The target is the heat shock protein HslJ from Flavobacterium: MKNLTIIGVFLVVLMACGSKKTAVVAGNDPKLLNGAWELTYVAGNQAADQLYSRKKPVLNFNTEESKVNGNTGCNSFTGGILSVGVGEIRFDDQMAMTKMFCEGQGENVFLENLRKVKTFSLTDNNQTLSLTDGSIEVMRLIKK

The starting nanobody, numbered sequentially, is: EVQLVESGGGLVQAGGSLRLSCVASGILVETHKLAWYRQPPGNERDWVATILYVKENYADSVKGRFTVSRDNAKNTLYLQMNSLEPEDTATYYCWDALSRIWGQGTLVTVSS

Co-folded model of the target and the binder:
């Protein structure tokens, strides 16, 4: 598998002007989630830059190992991925976490929104991740 | 309503092969984390294999002999069991992690 046409024809060339296979990465392929993502928006009454001024939350996906890990802006966590497909991702409600004292509501807001996630979409050349519950964006993240 | 229905169990001689099926409704086998478990007579359920996305994982006792797979068009999970041994005798269950629903089970008996 591998790639695409489109506007920008990606030429993998070797040599002659032969017919080229264009591998298309499907929109919102779960492989594109893999890696680290930094939170820039969370749903709620307080803006993310206020909630997470000391430390921005991070999500790391590993779809092959069925795991998500990261930081709530306070504690580190790891959890399970229980469903994943094109534009779909669901997490285990039960996560293993460190137990540091956390000032403010940032961790609670992060975890409440993470539990609502059912779907995702990628924009900006797969550098922006939107996590959604139906039509409602609950988190937005940028690729690190 | 999520429902999982196993089939394909039966009596087989040691060294033989058997293919189990788990037909799902209410979920898509393509996206869900699904697993096979087995319960030997008089014992607790033991994990056998898991599939999510492109990754399959197996218990050490079945590696190289069992293969989990899916047919997305039939919404069916499979367990291919080769080189069966008497200790593989158990009721085999499929399980969906997200809904936490079990199938009813299918009995596999391996005679020596």
């Amino acid at each position: 598998m591998k790639n695409l046409t489109i506007i920008g024809v990606f030429l993998v060339v070797l040599m002659a002007c032969g017919s080229k296979k264009t591998a298309v990465v499907a929109g919102n392929d779960p492989k594109l989630l893999n890696g680290a993502w930094e939170l820039t928006y969370v749903a709620g009454n307080q803006a993310a830059d206020q909630l997470y001024s000391r430390k921005k939350p991070v999500l790391n996906f590993n779809t092959e190992e069925s795991k998500v890990n990261g930081n709530t802006g306070c504690n580190s966590f790891t959890g399970g991925i229980l469903s994943v497909g094109v534009g779909e991702i669901r997490f285990d409600d039960q996560m293993a976490m460190t137990k540091m004292f956390c000032e403010g509501q940032g961790e609670n807001v992060f975890l409440e929104n993470l539990r609502k996630v059912k779907t995702f979409s990628l924009t900006d050349n797969n550098q922006t991740l939107s996590l959604t519950d139906g039509s409602i964006e609950v988190m937005r993240l940028i690729k690190k | 309503e999520v429902q999982l229905v196993e089939s394909g169990g039966g009596l087989v001689q040691a060294g033989g092969s058997l293919r189990l099926s788990c037909v799902a409704s209410g979920i898509l086998v393509e996206t869900h984390k699904l697993a096979w478990y087995r319960q030997p007579p008089g014992n607790e359920r033991d994990w056998v294999a898991t599939i999510l996305y492109v990754k399959e994982n197996y218990a050490d006792s079945v590696k190289g002999r069992f293969t989990v797979s899916r047919d997305n068009a039939k919404n069916t999970l499979y367990l291919q069991m080769n080189s069966l041994e008497p200790e593989d005798t158990a009721t085999y269950y499929c399980w969906d992690a997200l809904s936490r629903i079990w199938g009813q089970g299918t009995l596999v008996t391996v005679s020596s």

All structures and binding effects here come from computation rather than measurement.

Round 1 tries p.Leu98Phe in the binder's CDR3, where leucine rests against the target's Leu82 and Arg90. Predicted affinity falls sharply, and the starting design remains the incumbent, the best so far. The variant cannot be placed reliably on the target; perhaps a rigid ring fits poorly where a branched chain sat.

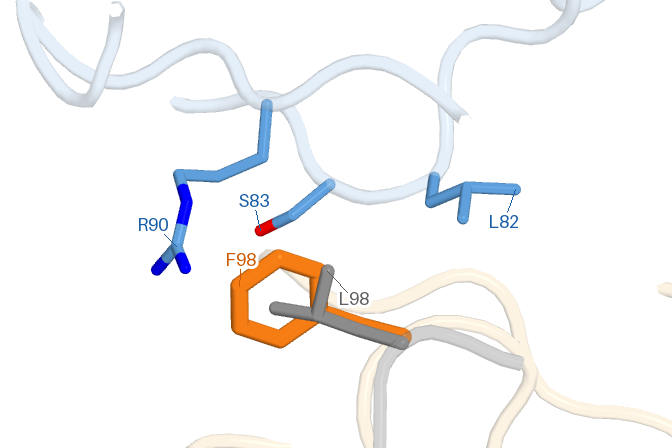
The p.Leu98Phe variant is overlaid on the earlier pose, with the old side chain gray, the new one orange and target Leu82, Ser83 and Arg90 blue. The close-ups each come from a single predicted structure, whose polar contacts are dashed; a bond that most other predictions lack is treated as absent in the text.

Round 2 makes p.Leu52Trp in CDR2, replacing a leucine that touches target Ser66, Ile81, Ser83 and Val84. Modeling suggests much looser binding than the incumbent's. No dependable pose emerges, possibly because tryptophan overfills the space among those residues.

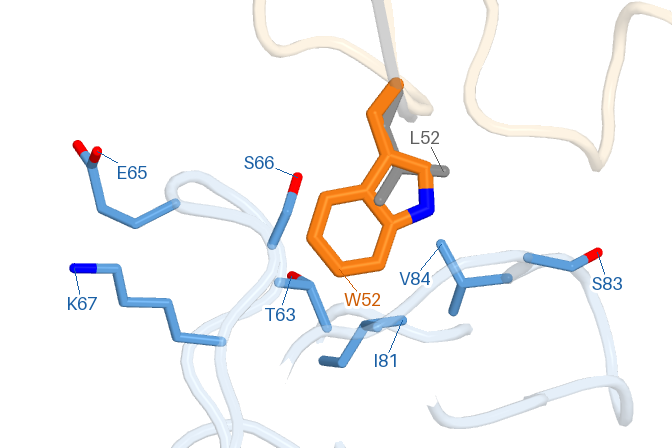
The p.Leu52Trp variant is overlaid on the earlier pose near target Ser66, Ile81, Ser83 and Val84.

Round 3 replaces the same leucine with a polar residue, p.Leu52Gln. This variant is predicted to be a far weaker binder than the incumbent. Its placement is uncertain, but glutamine may surrender leucine's packing without finding hydrogen bonds to compensate.

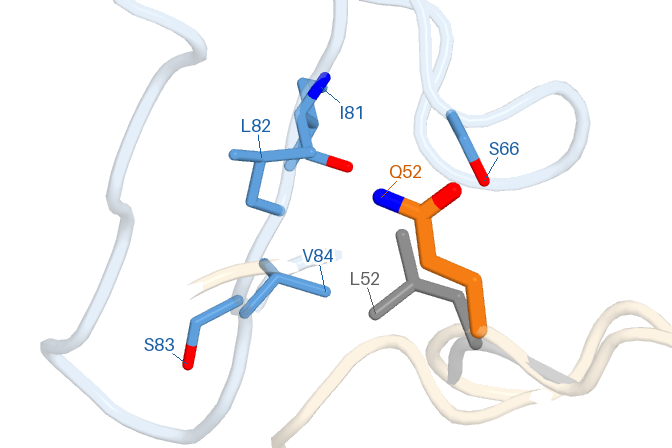
The p.Leu52Gln variant is overlaid on the earlier pose near target Ser66 and Ile81 through Val84.

Round 4 tests p.Leu98Ser, shortening the side chain that meets target Leu82 and Arg90. Given this substitution, the binder is expected to bind much worse. No convincing complex results, and serine is probably too small and polar to replace leucine's hydrophobic contact.

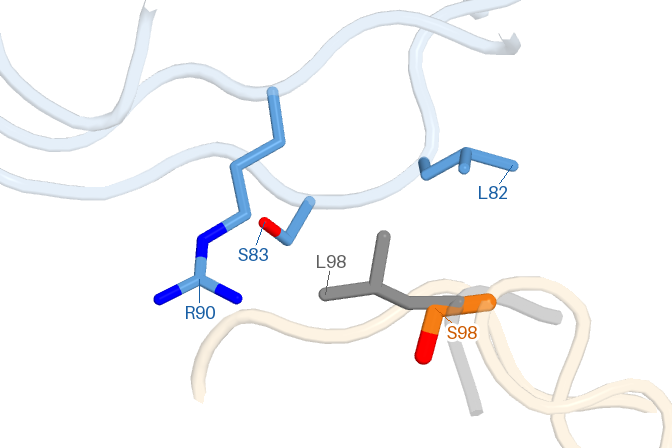
The p.Leu98Ser site is shown with target Leu82, Ser83 and Arg90.

Round 5 combines p.Thr31Arg + p.Leu52Tyr. Binder Thr31, in CDR1, hydrogen-bonds to target Ser83 and Val84 and touches Val84, Gly85 and Glu88, while binder Leu52 lies against the same strand. The pair is predicted to be strongly affinity-reducing. No reliable pose is available; added bulk is a plausible cause, but neither substitution can be blamed alone.

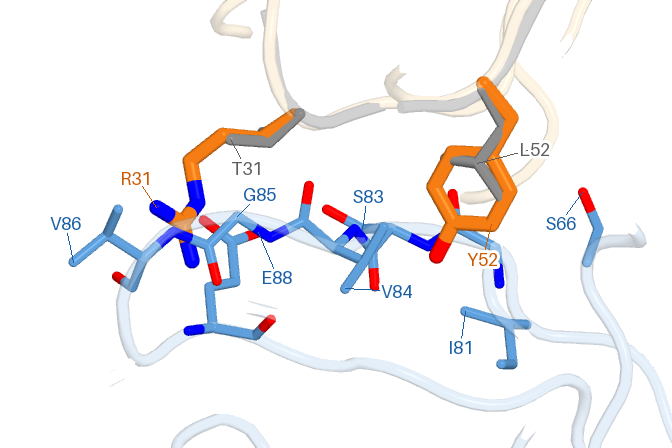
The p.Thr31Arg + p.Leu52Tyr variant is overlaid on the earlier pose near target Ser66, Ser83, Val84 and Glu88.

Round 6 introduces p.Leu98Glu, putting an acid where leucine contacts target Leu82 and Arg90. Predicted affinity drops steeply, and the binder's position is unresolved. Glutamate could in principle pair with the arginine, but leucine's nonpolar shape appears to matter more.

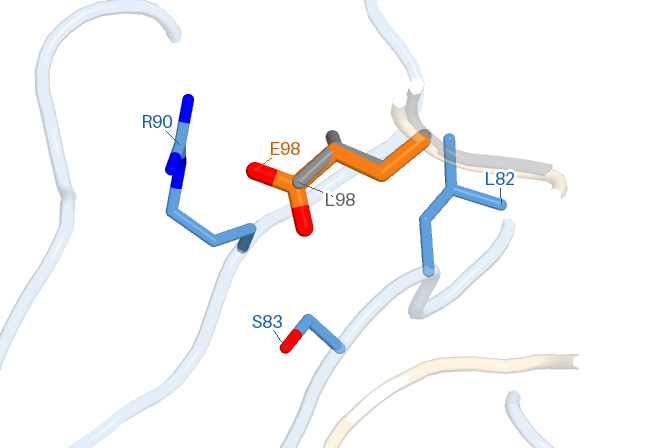
The p.Leu98Glu variant is overlaid on the earlier pose near target Leu82, Ser83 and Arg90.

Round 7 makes p.Thr31Asn, exchanging the threonine whose side chain hydrogen-bonds to target Ser83. The modeled complex suggests tighter binding, and this variant becomes the incumbent. Asparagine keeps the backbone hydrogen bonds to target Ser83 and Val84, gives up the side-chain bond to Ser83 and the Gly85 contact, and hydrogen-bonds to Glu88. That charged partner may account for the gain.

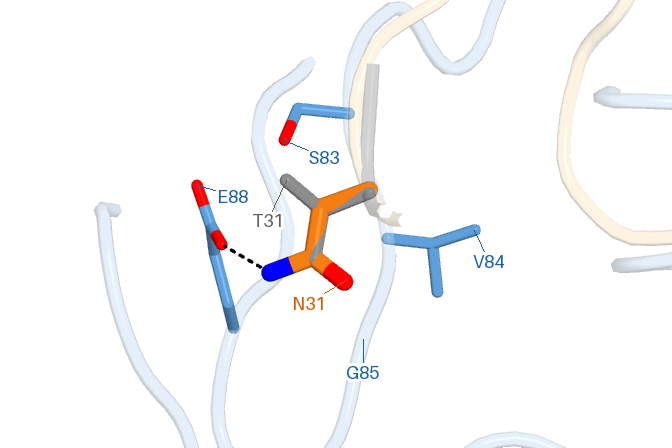
The p.Thr31Asn site is shown with target Ser83, Val84, Gly85 and Glu88.

Round 8 pairs p.Asn31Arg + p.Lys55Tyr. Binder Asn31 bonds to target Glu88, while Lys55 in CDR2 touches target Glu64 and forms a salt bridge with Glu65. The variant is computed to be a weaker binder than the incumbent. The arginine forms a salt bridge with target Glu88, and the tyrosine meets target Lys31, Thr63 and Glu64, hydrogen-bonding to Thr63. Losing the Glu65 bridge and some neighboring CDR2 packing may outweigh these and other gains, though the substitutions' effects cannot be separated.

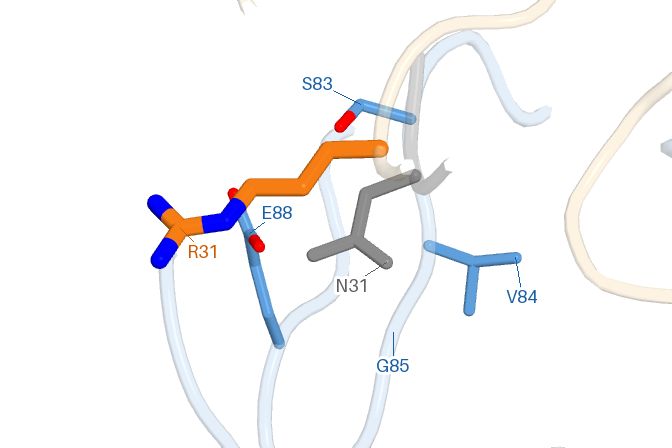
The p.Asn31Arg site is shown with target Ser83, Val84, Gly85 and Glu88.

Round 9 tries p.Leu52Asn, where the incumbent's leucine contacts target Ser66, Ile81, Leu82 and Val84. With this change the binder is expected to bind better, so it is carried forward. The pose shifts, and asparagine hydrogen-bonds to target Ser66 and the Thr63 backbone. Binder Tyr53 trades target Thr63 for Gly85 and Val86, and binder Lys55 loses its salt bridge. Asparagine's shorter reach may position its amide better than glutamine's, although glutamine was tested before p.Thr31Asn was present.

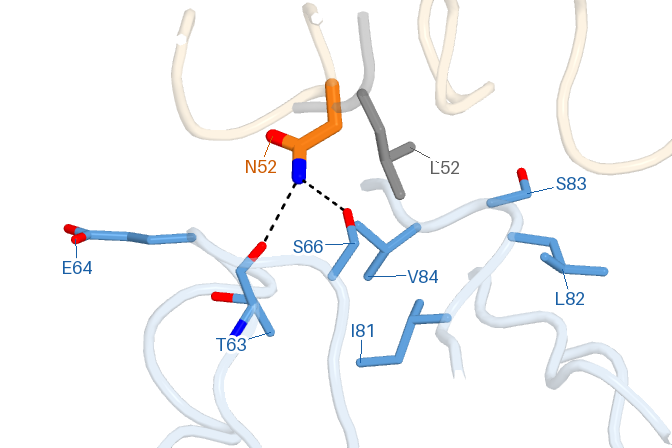
The p.Leu52Asn site is shown with target Thr63, Glu64, Ser66 and Ile81 through Val84.

Round 10 tests p.Asn31Trp, replacing the asparagine that touches target Val84 and Gly85 and bonds to Glu88. The prediction classes it as strongly affinity-reducing. Tryptophan preserves the backbone bonds but loses the Val84 packing and the Glu88 hydrogen bond, suggesting that bulk cannot replace a well-placed polar group.

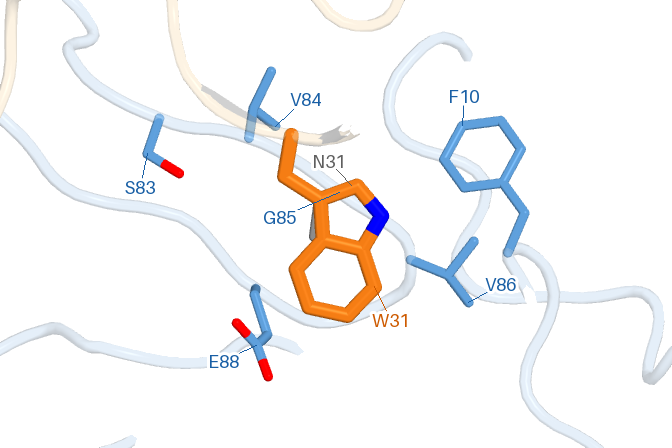
The p.Asn31Trp site is shown near target Ser83, Val84, Gly85 and Glu88, with the old binder overlaid on the new pose.

Round 11 lengthens that same asparagine by one carbon with p.Asn31Gln. Predicted affinity goes far down. Glutamine retains the hydrogen bonds to target Ser83, Val84 and Glu88, yet no longer nestles against Val84, Gly85 or Glu88. The position therefore seems to need close packing as well as bonding.

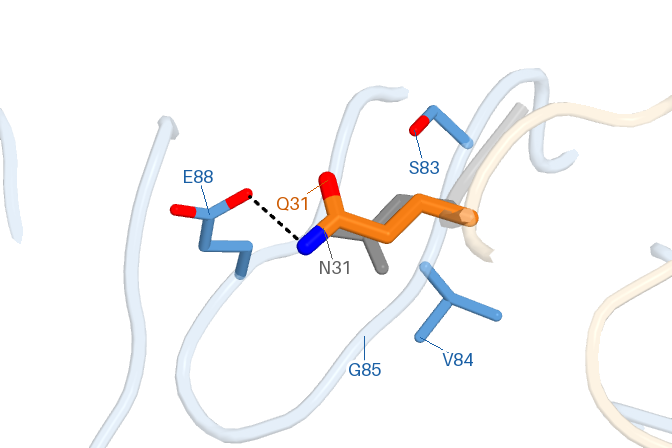
The p.Asn31Gln site is shown with target Ser83, Val84, Gly85 and Glu88.

Round 12 combines p.Lys33Leu + p.Val54Leu. Lys33 in CDR1 touches target Ser66 and Leu82, pairing backbones with the latter; Val54 in CDR2 touches target Pro30, Lys31, Thr63 and Glu64. The modeled complex indicates tighter binding, and both substitutions join the incumbent. Each leucine keeps its predecessor's contacts, while binder His32 gains contact with target Ser83 and binder Asn52 bonds to the target's Glu64 backbone. A subtly better fit is plausible, but neither leucine can be credited alone.

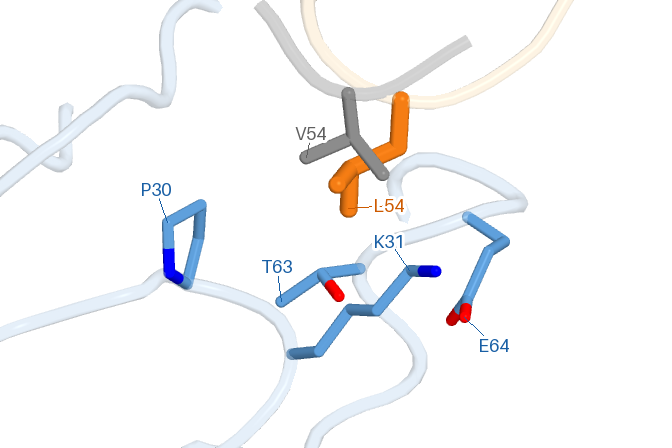
The p.Val54Leu site is shown with target Pro30, Lys31, Thr63 and Glu64.

Round 13 makes p.Asn57Lys in CDR2, where asparagine hydrogen-bonds to target Glu65. The variant is predicted to be a stronger binder and becomes the incumbent. Lysine forms a salt bridge with that glutamate, and the pose shifts, bringing binder Tyr53 against target Lys31 and Thr63. A positive charge probably suits this acidic helical patch.

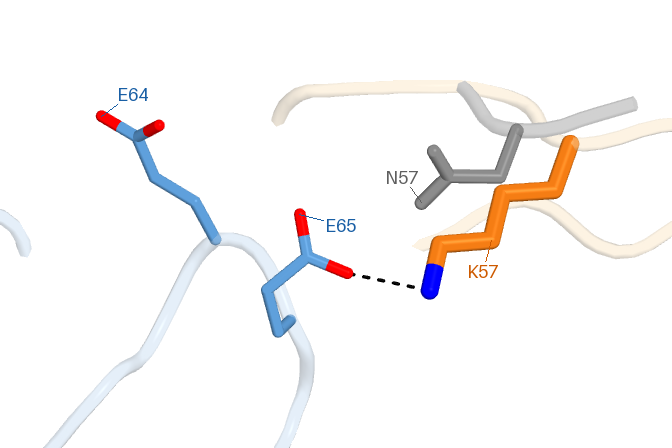
The p.Asn57Lys site is shown with target Glu64 and Glu65.

Round 14 tries p.His32Pro + p.Leu54Val. Binder His32 leans on target Ser83, and binder Leu54 on target Lys31 and Glu64. Given both changes, the binder is expected to bind far worse, and no trustworthy pose results. Valine was tolerated earlier, so proline distorting CDR1 is the likelier explanation, though it is not tested alone.

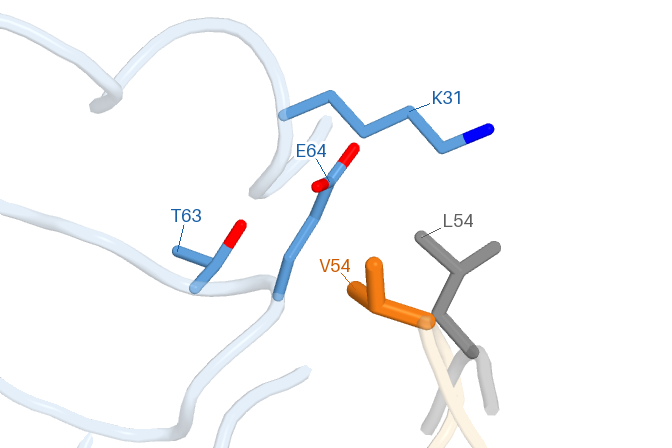
The p.Leu54Val site is shown with target Lys31, Thr63 and Glu64.

Round 15 introduces p.Leu33Pro, where leucine touches target Ser66 and Leu82 and shares a backbone hydrogen bond with Leu82. The computed effect is strongly affinity-reducing, and the variant has no dependable placement. Proline lacks an amide hydrogen and constrains the chain, so it may disrupt that backbone pairing.

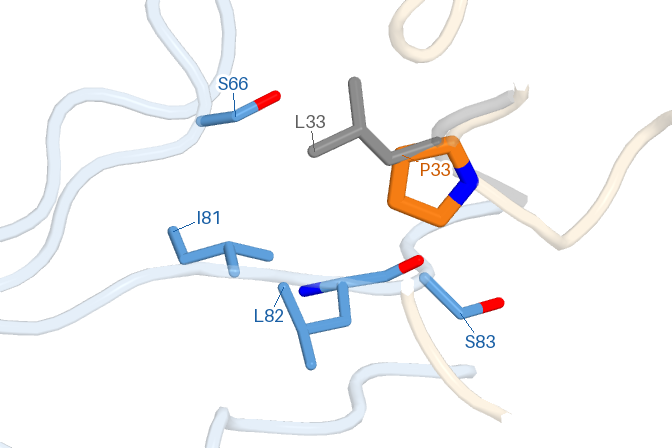
The p.Leu33Pro variant is overlaid on the earlier pose near target Ser66, Ile81, Leu82 and Ser83.

The best design is the incumbent from round 13, carrying p.Thr31Asn + p.Lys33Leu + p.Leu52Asn + p.Val54Leu + p.Asn57Lys. It is predicted to bind far better than the start, with a confidently modeled interface.

Its sequence is: EVQLVESGGGLVQAGGSLRLSCVASGILVENHLLAWYRQPPGNERDWVATINYLKEKYADSVKGRFTVSRDNAKNTLYLQMNSLEPEDTATYYCWDALSRIWGQGTLVTVSS

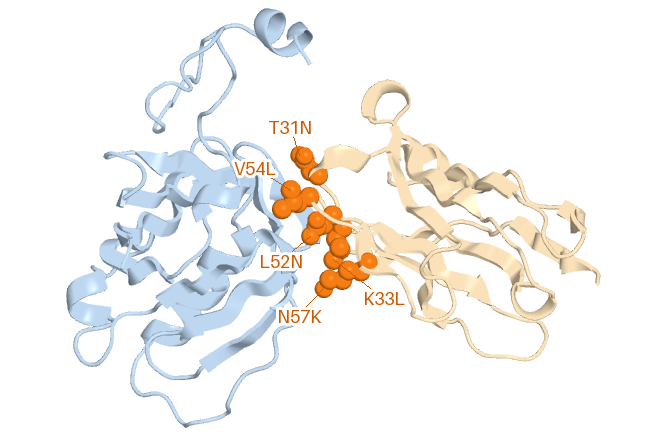
The final complex shows the target in pale blue and the binder in pale orange, with substituted side chains as orange spheres.

Against HslJ, the predictions favor a CDR1 whose backbone, at binder positions 31 and 33, bonds to the target strand from Leu82 to Val84. Compact asparagines suit binder position 31, reaching target Glu88, and binder position 52, reaching target Ser66 and the backbone of Thr63 and Glu64. Packing comes from binder Tyr53, the jointly favored leucines at 33 and 54, and Leu98, which rests on target Leu82 and Arg90. Positive charges meet the target's acids: binder Lys55 and Lys57 pair with target Glu65, and binder Arg100 with target Asp92. On the binder, the predictions argue against longer or bulkier side chains at 31 and 52, aromatic, small polar or acidic replacements at 98, and proline in the strand-pairing stretch of CDR1.